# An antibody meets a bacterial toxin-antitoxin protein

Look first at one lysine on the target's surface, held by two antibody glutamates and surrounded by residues from both chains. It belongs to a Desulfitobacteriaceae protein, the cytotoxic translational repressor of a toxin-antitoxin stability system, and our binder is an antibody Fv.

Here is the target: MNIVITTRAKKDLEKLDKATRNRVYLALEHFVAGQRVDIKKLRGSENYRIRVGECRVIIDISKQTVTVYTFRVLHSKEAYDK

Here is the starting design: VH: QVQLQESGAEVMKPGASVKISCKATGYTFTSYFMEWMKQRPGGGLEYIGEIFIALGFTYYNEKFKGKATFTADTSSNTAYMQLSSLTSEDSAVYYCARADLVPDYWGQGTTLTVSS VL: DIELTQSPATLSVTPGDSVSLSCRASQSVGNNLHWYQQKSHEPPRLLIKYASQLQSGIPSRFSGSGSGTDFTLSINSVETEDFGMYFCGQDGGSSLTFGGGTKLEIK

The two are predicted to dock like this:
């Protein structure tokens, strides 16, 4: 299973503190290795989110490819409305 | 036991490139980040960036974008850092360090001397 | 980048003394502050992670405290093996940054 990180998601990851960014990478590796992660399908969308501490990582899963679109900080409803 | 063995000291001319290796033993190489640090004479430590070995994802400190490039070879459990377009400002000791989240085991360091 | 300022630059002590080393961050890093020891001709060694968590294998005479912007590394009854450089490092920003170091030397 392959992981592709979009240009937007890479920019979002680079803005995070180092510890949180690295936890996101570890969670993505756990997911593609078949390990349990906190994943749910997003309401009204074909996308999923993986929760990593205070962050939600928005992904699409298609034919053995996981595409990371973006992520948001859990604390702010404004992060989801933007 | 965790060990990180770096390649030997290098003496280089300005404008050249160098590739420093970091061979890991004693742990699952693909489960960790490899981080790279620079230490100048006088003791200052600078973070260059990191590679997540399992997925090949890299992060570069803005100061080192275009200077440093990270790669890894999982068949030999070896991480690499290439430094390009060397100048005397690149003369330093370079460390690799394994990290889960915090760098905990460091290599012995590679001394790079760039003669002007 | 978050700047870390360590003080004093040099601390001269006799074995058996107790000492405290300071690290101040230019903005809050929460508890994302770690302490390293570096002896002459050796790589850094992780002592304390997350401000106060003693790394496995490190003697209990080392302790860390603080949060936010002000952090302290304490050494209770310095031993001869403790002389060397001490660095704080933070990962509360996008890049890991280090303080300038405190040299602990024999008086």
């Amino acid at each position: 299973m392959n992981i592709v990180i979009t240009t937007r998601a890479k920019k979002d990851l680079e803005k995070l503190d180092k510890a949180t960014r690295n936890r996101v990478y570890l969670a993505l590796e756990h997911f593609v290795a078949g390990q349990r992660v906190d994943i749910k399908k997003l309401r009204g969308s074909e996308n999923y989110r993986i929760r990593v501490g205070e962050c939600r990582v928005i992904i699409d899963i298609s034919k053995q490819t996981v595409t990371v679109y973006t992520f948001r900080v859990l604390h702010s409803k404004e992060a989801y409305d933007k | 036991q965790v060990q990180l063995q770096e390649s030997g000291a290098e003496v280089m001319k300005p404008g050249a490139s160098v590739k420093i290796s970091c061979k890991a033993t004693g742990y699952t190489f693909t489960s960790y980040f490899m981080e790279w640090m620079k230490q100048r004479p006088g003791g200052g430590l600078e973070y260059i960036g990191e590679i997540f070995i399992a997925l090949g994802f890299t992060y570069y400190n803005e100061k080192f974008k275009g200077k440093a490039t990270f790669t890894a070879d999982t068949s030999s459990n070896t991480a690499y850092m290439q430094l390009s377009s060397l100048t005397s400002e690149d003369s330093a000791v370079y460390y690799c360090a394994r990290a889960d989240l915090v760098p905990d085991y460091w290599g012995q360091g590679t001394t790079l001397t760039v003669s002007s | 980048d978050i700047e870390l300022t360590q003080s004093p630059a040099t601390l001269s002590v006799t074995p058996g003394d107790s000492v405290s080393l300071s690290c101040r961050a230019s903005q809050s890093v929460g508890n994302n502050l770690h302490w390293y020891q570096q002896k002459s001709h050796e790589p850094p060694r992780l002592l304390i992670k997350y401000a106060s968590q003693l790394q496995s294998g490190i003697p209990s005479r080392f302790s860390g405290s603080g949060s936010g912007t002000d952090f302290t590394l304490s050494i209770n009854s310095v031993e001869t093996e403790d002389f060397g450089m001490y660095f704080c490092g933070q990962d509360g920003g996008s890049s890991l940054t280090f303080g300038g170091g405190t040299k602990l030397e024999i008086k």

Every structure and effect we discuss is computed, not measured. Numbering runs sequentially along each chain, and residues without a heavy-chain or light-chain label are the target's.

Our lysine is K18, and its partners are heavy-chain E35 and E50. Along the same helix, R21, N22, Y25, L26 and E29 face mostly heavy-chain loops. Each candidate is built on the best design so far, which we call the working design.

## 1. Heavy-chain D100N and light-chain S94A

Heavy-chain D100 only grazes L26, while light-chain S94 makes a backbone hydrogen bond to R21. What D100N and S94A produce is essentially unaltered predicted binding.

Both contacts persist, and heavy-chain L101 reaches L26. Apparently neither the lost charge nor the lost hydroxyl matters much. We keep the starting design.

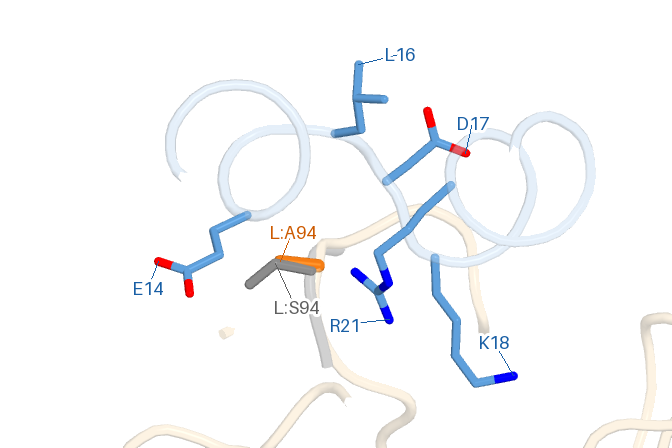
Light-chain S94A near the target's K18 and R21, with the old side chain gray, the new one orange and target residues blue. In every panel, a dashed line is a polar contact in that particular model; only those that persist from model to model count as bonds in the text.

## 2. Light-chain G93A and S94W

Light-chain G93 hydrogen-bonds to K18, backbone to backbone, beside the bond from light-chain S94 to R21. The computed verdict on G93A with S94W is much worse binding.

The complex cannot be modelled reliably. Added bulk may disturb this close approach of CDR-L3, but we cannot separate the two substitutions.

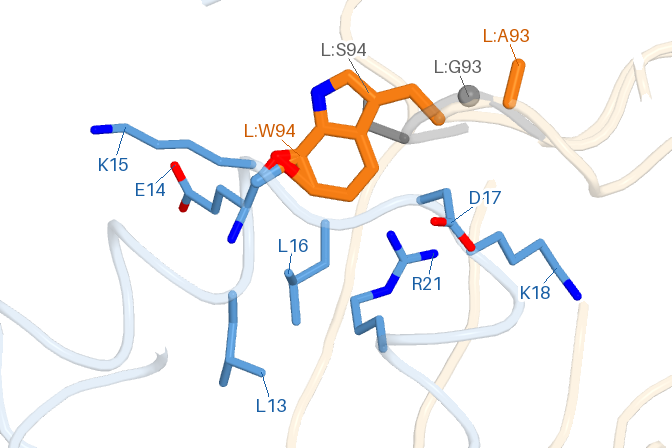
Light-chain G93A and S94W with the target's L13 through K18 and R21.

## 3. Heavy-chain S31F and light-chain G93Y

Heavy-chain S31 brushes L26, and light-chain G93 holds the backbone of K18. With S31F and G93Y, we likely have a poorer binder than the working design, by prediction.

Both contacts survive, and heavy-chain Y47 gains a hydrogen bond to R21, so the contacts do not explain the decline. Losing glycine's flexibility may strain the loop, though the phenylalanine could also be responsible.

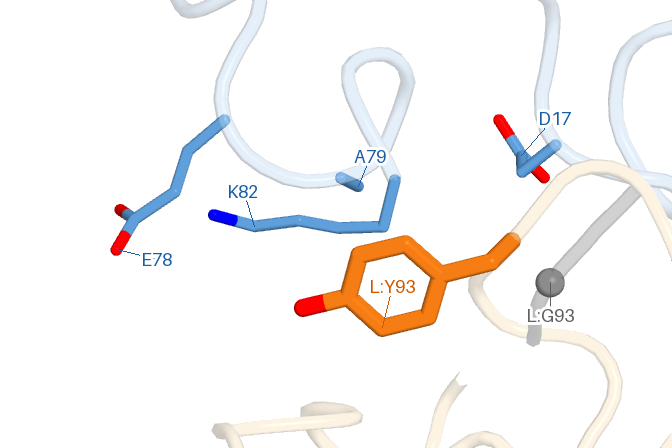
Light-chain G93Y with the target's D17, E78, A79 and K82.

## 4. Heavy-chain F52Y

Heavy-chain F52, in CDR-H2, lies against Y25, L26 and E29. What F52Y produces is weaker predicted binding.

The tyrosine keeps those neighbors, and heavy-chain L101 reaches L26. The new hydroxyl finds no hydrogen bond with the target in this arrangement, so it may give up water without compensation.

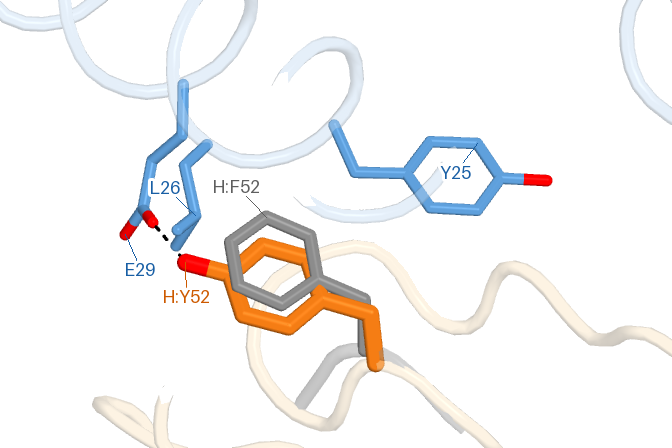
Heavy-chain F52Y with the target's Y25, L26 and E29.

## 5. Light-chain G93Y and S94W

Now two aromatics replace light-chain G93 and S94, the backbone partners of K18 and R21. The predicted verdict is sharply worsened binding.

No trustworthy structure emerges. G93Y allowed one in candidate 3, whereas neither candidate carrying S94W does. That casts suspicion on the tryptophan, although we have not seen it alone.

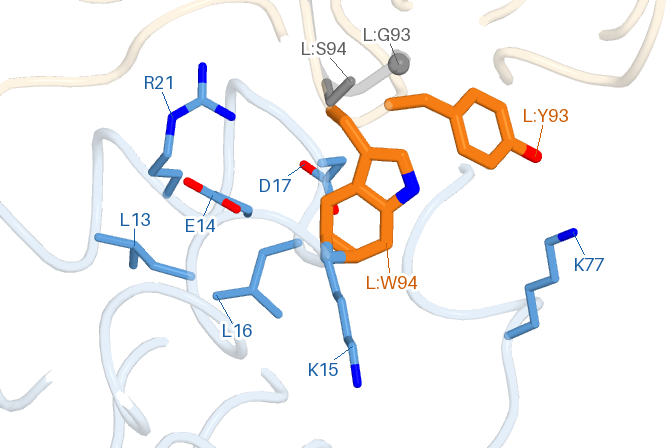
Light-chain G93Y and S94W with the target's L13 through D17, R21 and K77.

## 6. Heavy-chain S31G

We return to heavy-chain S31 and its glancing contact with L26. With S31G, the binder is predicted to be on par with the working design.

Glycine brushes L26 just as lightly, suggesting that the serine side chain contributes little. The working design stays.

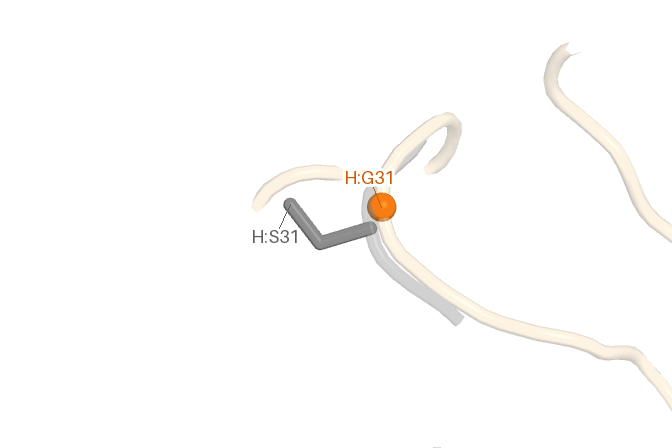
Heavy-chain S31G, with no target residue close enough to draw.

## 7. Light-chain G93P

Here proline replaces light-chain G93, the backbone partner of K18. What G93P produces is far weaker predicted binding.

The binder's placement becomes uncertain, and this time one substitution is responsible. Proline has no amide hydrogen and restricts the backbone, so it probably disrupts either that bond or the loop shape supporting it.

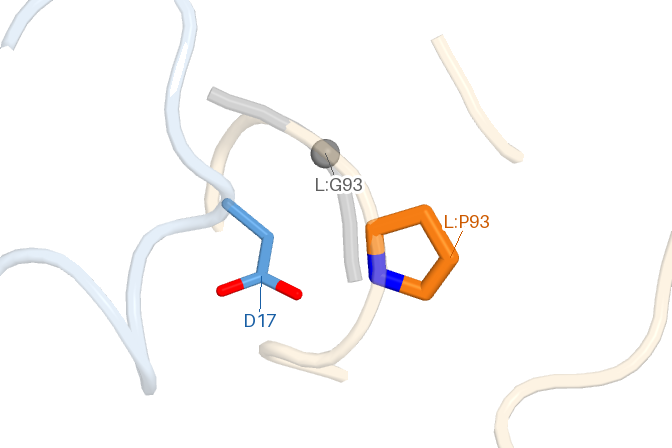
Light-chain G93P beside the target's D17.

## 8. Heavy-chain A99G

Heavy-chain A99, in CDR-H3, has no lasting contact with the target. The computed verdict on A99G is improved binding.

The glycine has none either, but heavy-chain L101 now meets L26. That contact also appears in candidates 1 and 4 without improvement, so it is no full explanation. Perhaps a more flexible loop settles more easily. We carry A99G forward.

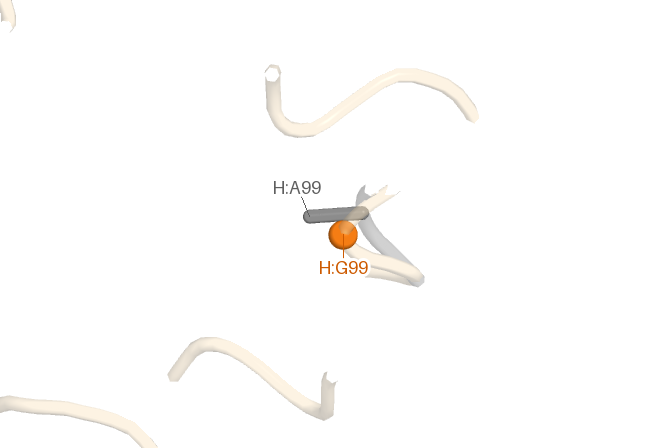
Heavy-chain A99G, with no target residue close enough to draw.

## 9. Heavy-chain F52Y

In the updated working design, heavy-chain F52 still rests on Y25, L26 and E29. With F52Y, the prediction is a poorer binder.

The neighbors are unchanged, and the hydroxyl again has no target partner. Altering CDR-H3 seems not to change what this ring encounters.

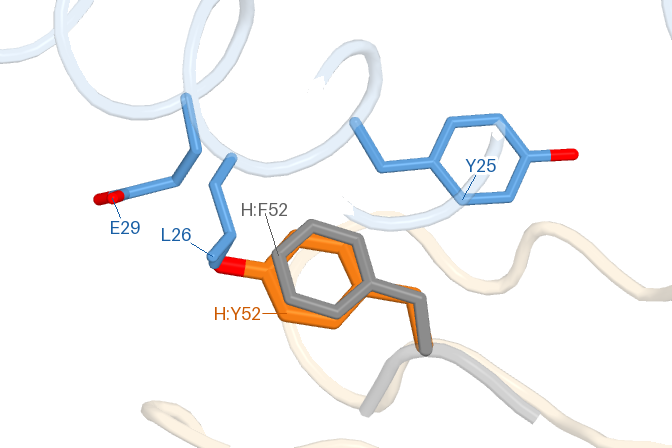
Heavy-chain F52Y beside the target's Y25, L26 and E29.

## 10. Heavy-chain Y59L

Heavy-chain Y59 lies against E14 and R21. What Y59L produces is much weaker predicted binding.

Leucine keeps both neighbors and adds L13, but the surroundings shift. Heavy-chain E50 trades its hydrogen bond to N22 for one to Y25, heavy-chain F52 loses L26, and heavy-chain F57 loses I3. A flat ring suits arginine's flat, charged end, and may help hold the whole loop in position.

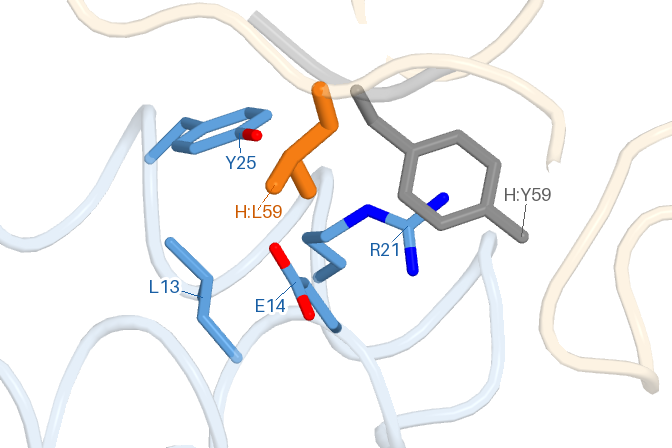
Heavy-chain Y59L with the target's L13, E14, R21 and Y25.

## 11. Heavy-chain F57G and L101D

Heavy-chain F57 covers I3, I5 and Y25, while heavy-chain L101 sits against N22, R23 and L26. The predicted verdict on F57G with L101D is greatly worsened binding.

The glycine only skims Y25, and the aspartate skims K18 and N22 without forming a salt bridge. Losing two hydrophobic contact patches probably explains it, in unknown proportions.

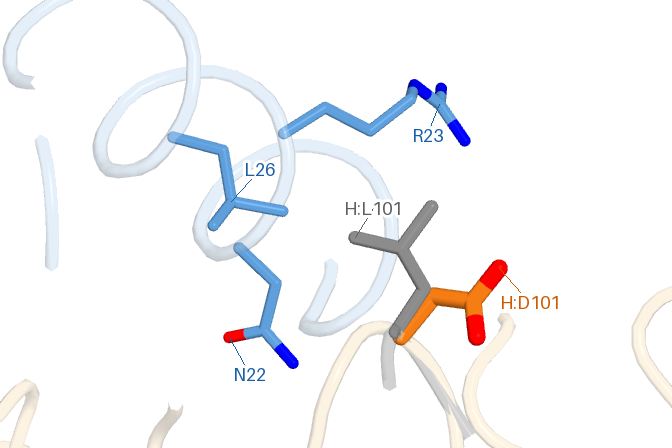
Heavy-chain L101D with the target's N22, R23 and L26.

## 12. Heavy-chain E50R and F52E

Heavy-chain E50 forms salt bridges with K18 and R21 and a hydrogen bond with N22. Heavy-chain F52 contacts Y25, L26 and E29. With E50R and F52E, we expect a far poorer binder than the working design.

No dependable arrangement is found. Repulsion is plausible on both counts: arginine would face K18 and R21, and glutamate would face E29.

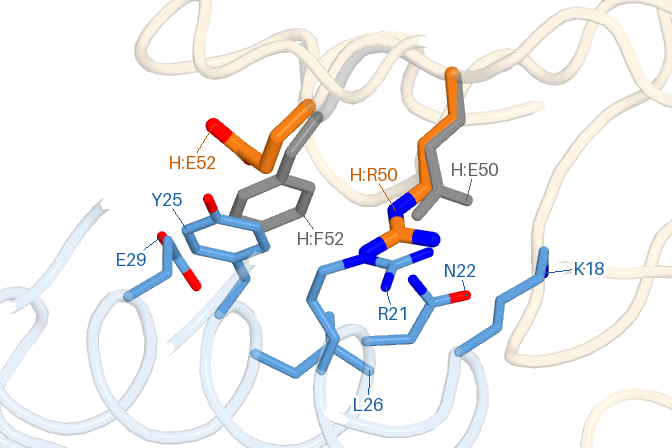
Heavy-chain E50R and F52E, laid onto the earlier design's pose, with the target's K18, R21, N22, Y25, L26 and E29.

## 13. Heavy-chain F52Y and light-chain S94G

Heavy-chain F52 meets Y25, L26 and E29, and light-chain S94 bonds to R21 through the backbone. What F52Y and S94G produce is weaker predicted binding.

All these contacts remain. The result resembles F52Y alone, so the unpartnered hydroxyl may account for it, with no sign that glycine compensates.

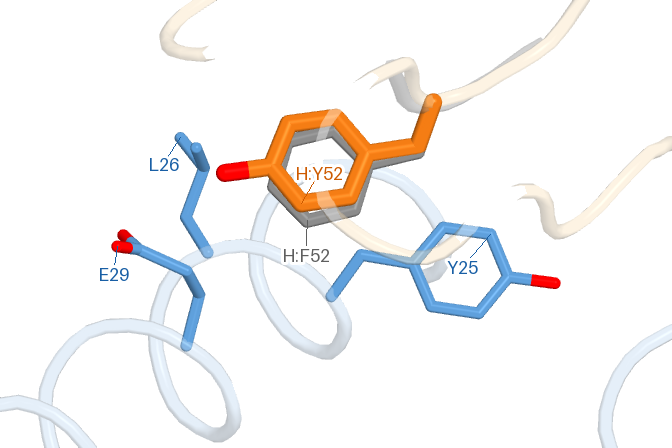
Heavy-chain F52Y near the target's Y25, L26 and E29.

## 14. Light-chain S94L

Next, leucine alone replaces light-chain S94, with its backbone bond to R21. The computed verdict on S94L is roughly steady binding.

The bond holds, and leucine adds contacts with K15 and L16 to no evident benefit. There seems to be room for moderate bulk, with the backbone doing the useful work. We do not adopt it.

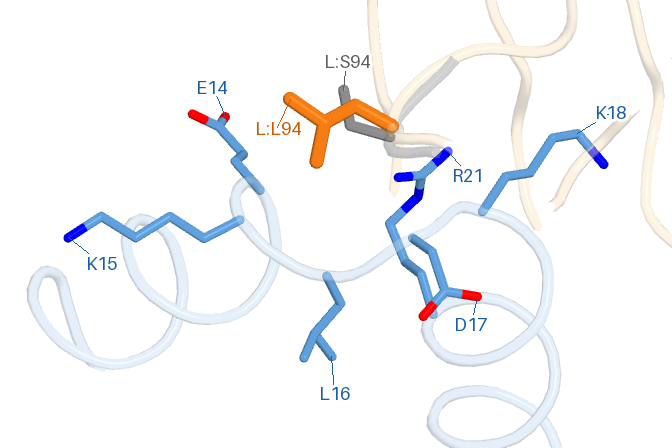
Light-chain S94L with the target's E14 through K18 and R21.

## 15. Heavy-chain F33W

Heavy-chain F33, in CDR-H1, presses against N22, Y25 and L26. With F33W, the prediction is a much poorer binder than the working design.

Tryptophan gains a hydrogen bond to N22 but loses Y25, and heavy-chain L101 loses L26. The larger ring probably crowds the helix, costing more than the bond returns.

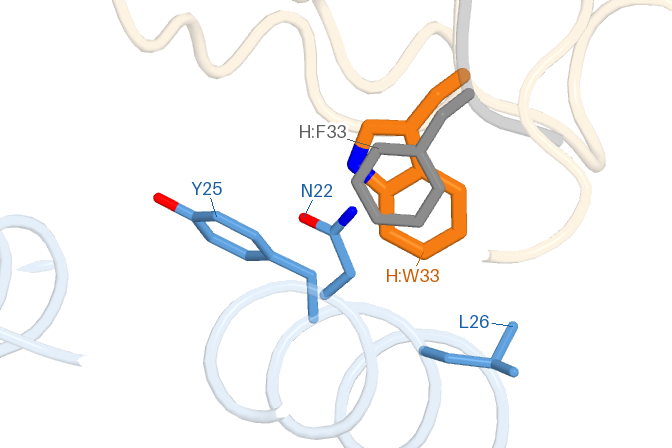
Heavy-chain F33W with the target's N22, Y25 and L26.

## 16. Heavy-chain F33T

Now threonine replaces heavy-chain F33 opposite N22, Y25 and L26. What F33T produces is tighter predicted binding.

Threonine touches only Y25, so added contact is not the reason. Taken with the tryptophan result, this suggests that space is limited and a smaller side chain lets the helix sit more comfortably. F33T joins A99G in the working design.

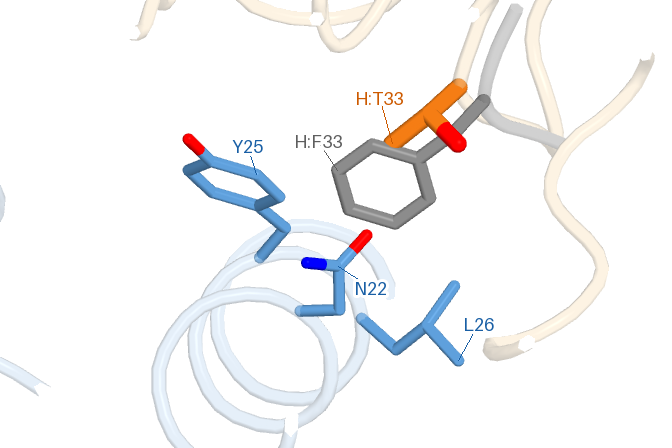
Heavy-chain F33T with the target's N22, Y25 and L26.

## 17. Heavy-chain F52Y and A54S

Heavy-chain F52 still contacts Y25, L26 and E29, while heavy-chain A54 only grazes E29. The predicted verdict on F52Y with A54S is improved binding.

The tyrosine now lies along R21, N22 and Y25, hydrogen-bonding to the first two. The serine bonds to Y25 and E29, and heavy-chain L101 gains a backbone bond to N22. Perhaps room left by heavy-chain F33T lets the tyrosine finally find polar partners, but we cannot separate that from the serine's effect. We keep both substitutions.

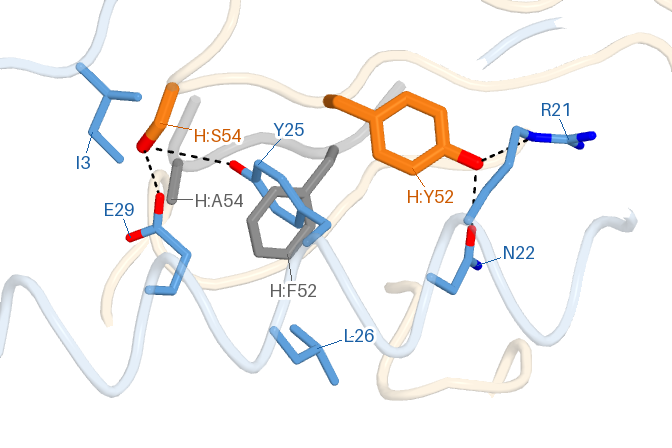
Heavy-chain F52Y and A54S with the target's I3, R21, N22, Y25, L26 and E29.

## What this target wants

Candidate 17 is the best overall, carrying heavy-chain F33T, F52Y, A54S and A99G. It is predicted to bind far better than the start, with a confidently modelled interface.

Here is its sequence: VH: QVQLQESGAEVMKPGASVKISCKATGYTFTSYTMEWMKQRPGGGLEYIGEIYISLGFTYYNEKFKGKATFTADTSSNTAYMQLSSLTSEDSAVYYCARGDLVPDYWGQGTTLTVSS VL: DIELTQSPATLSVTPGDSVSLSCRASQSVGNNLHWYQQKSHEPPRLLIKYASQLQSGIPSRFSGSGSGTDFTLSINSVETEDFGMYFCGQDGGSSLTFGGGTKLEIK

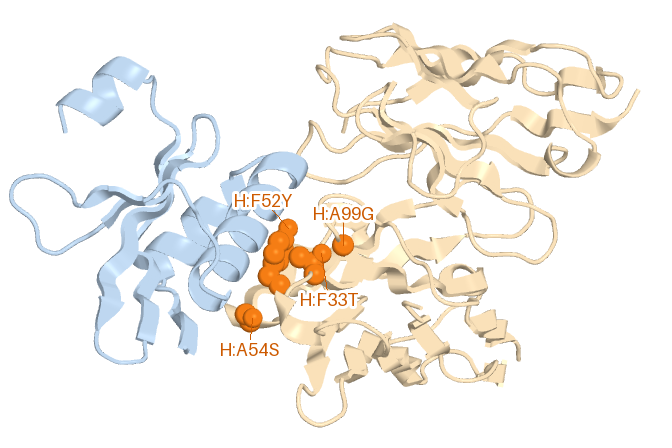
The final complex, with the target pale blue, the binder pale orange and side chains that differ from the start as orange spheres.

The predictions favor acidic partners for K18 at heavy-chain 35 and 50, with glycine at light-chain 93 meeting its backbone. R21 is best served by an aromatic at heavy-chain 59 and a backbone bond from light-chain 94, where the side chain can vary.

Farther along the helix, they favor a small residue at heavy-chain 33, combined with tyrosine at 52 and serine at 54 to bond with R21, N22, Y25 and E29. They also favor glycine at heavy-chain 99 and keeping the hydrophobic pair: heavy-chain L101 against N22, R23 and L26, and heavy-chain F57, which ends up against K10, L13 and E14.

They disfavor proline at light-chain 93, bulky pairs at light-chain 93 and 94, tryptophan at heavy-chain 33, and like charges facing each other. A new hydroxyl, they suggest, is worth adding only where its surroundings offer it a partner.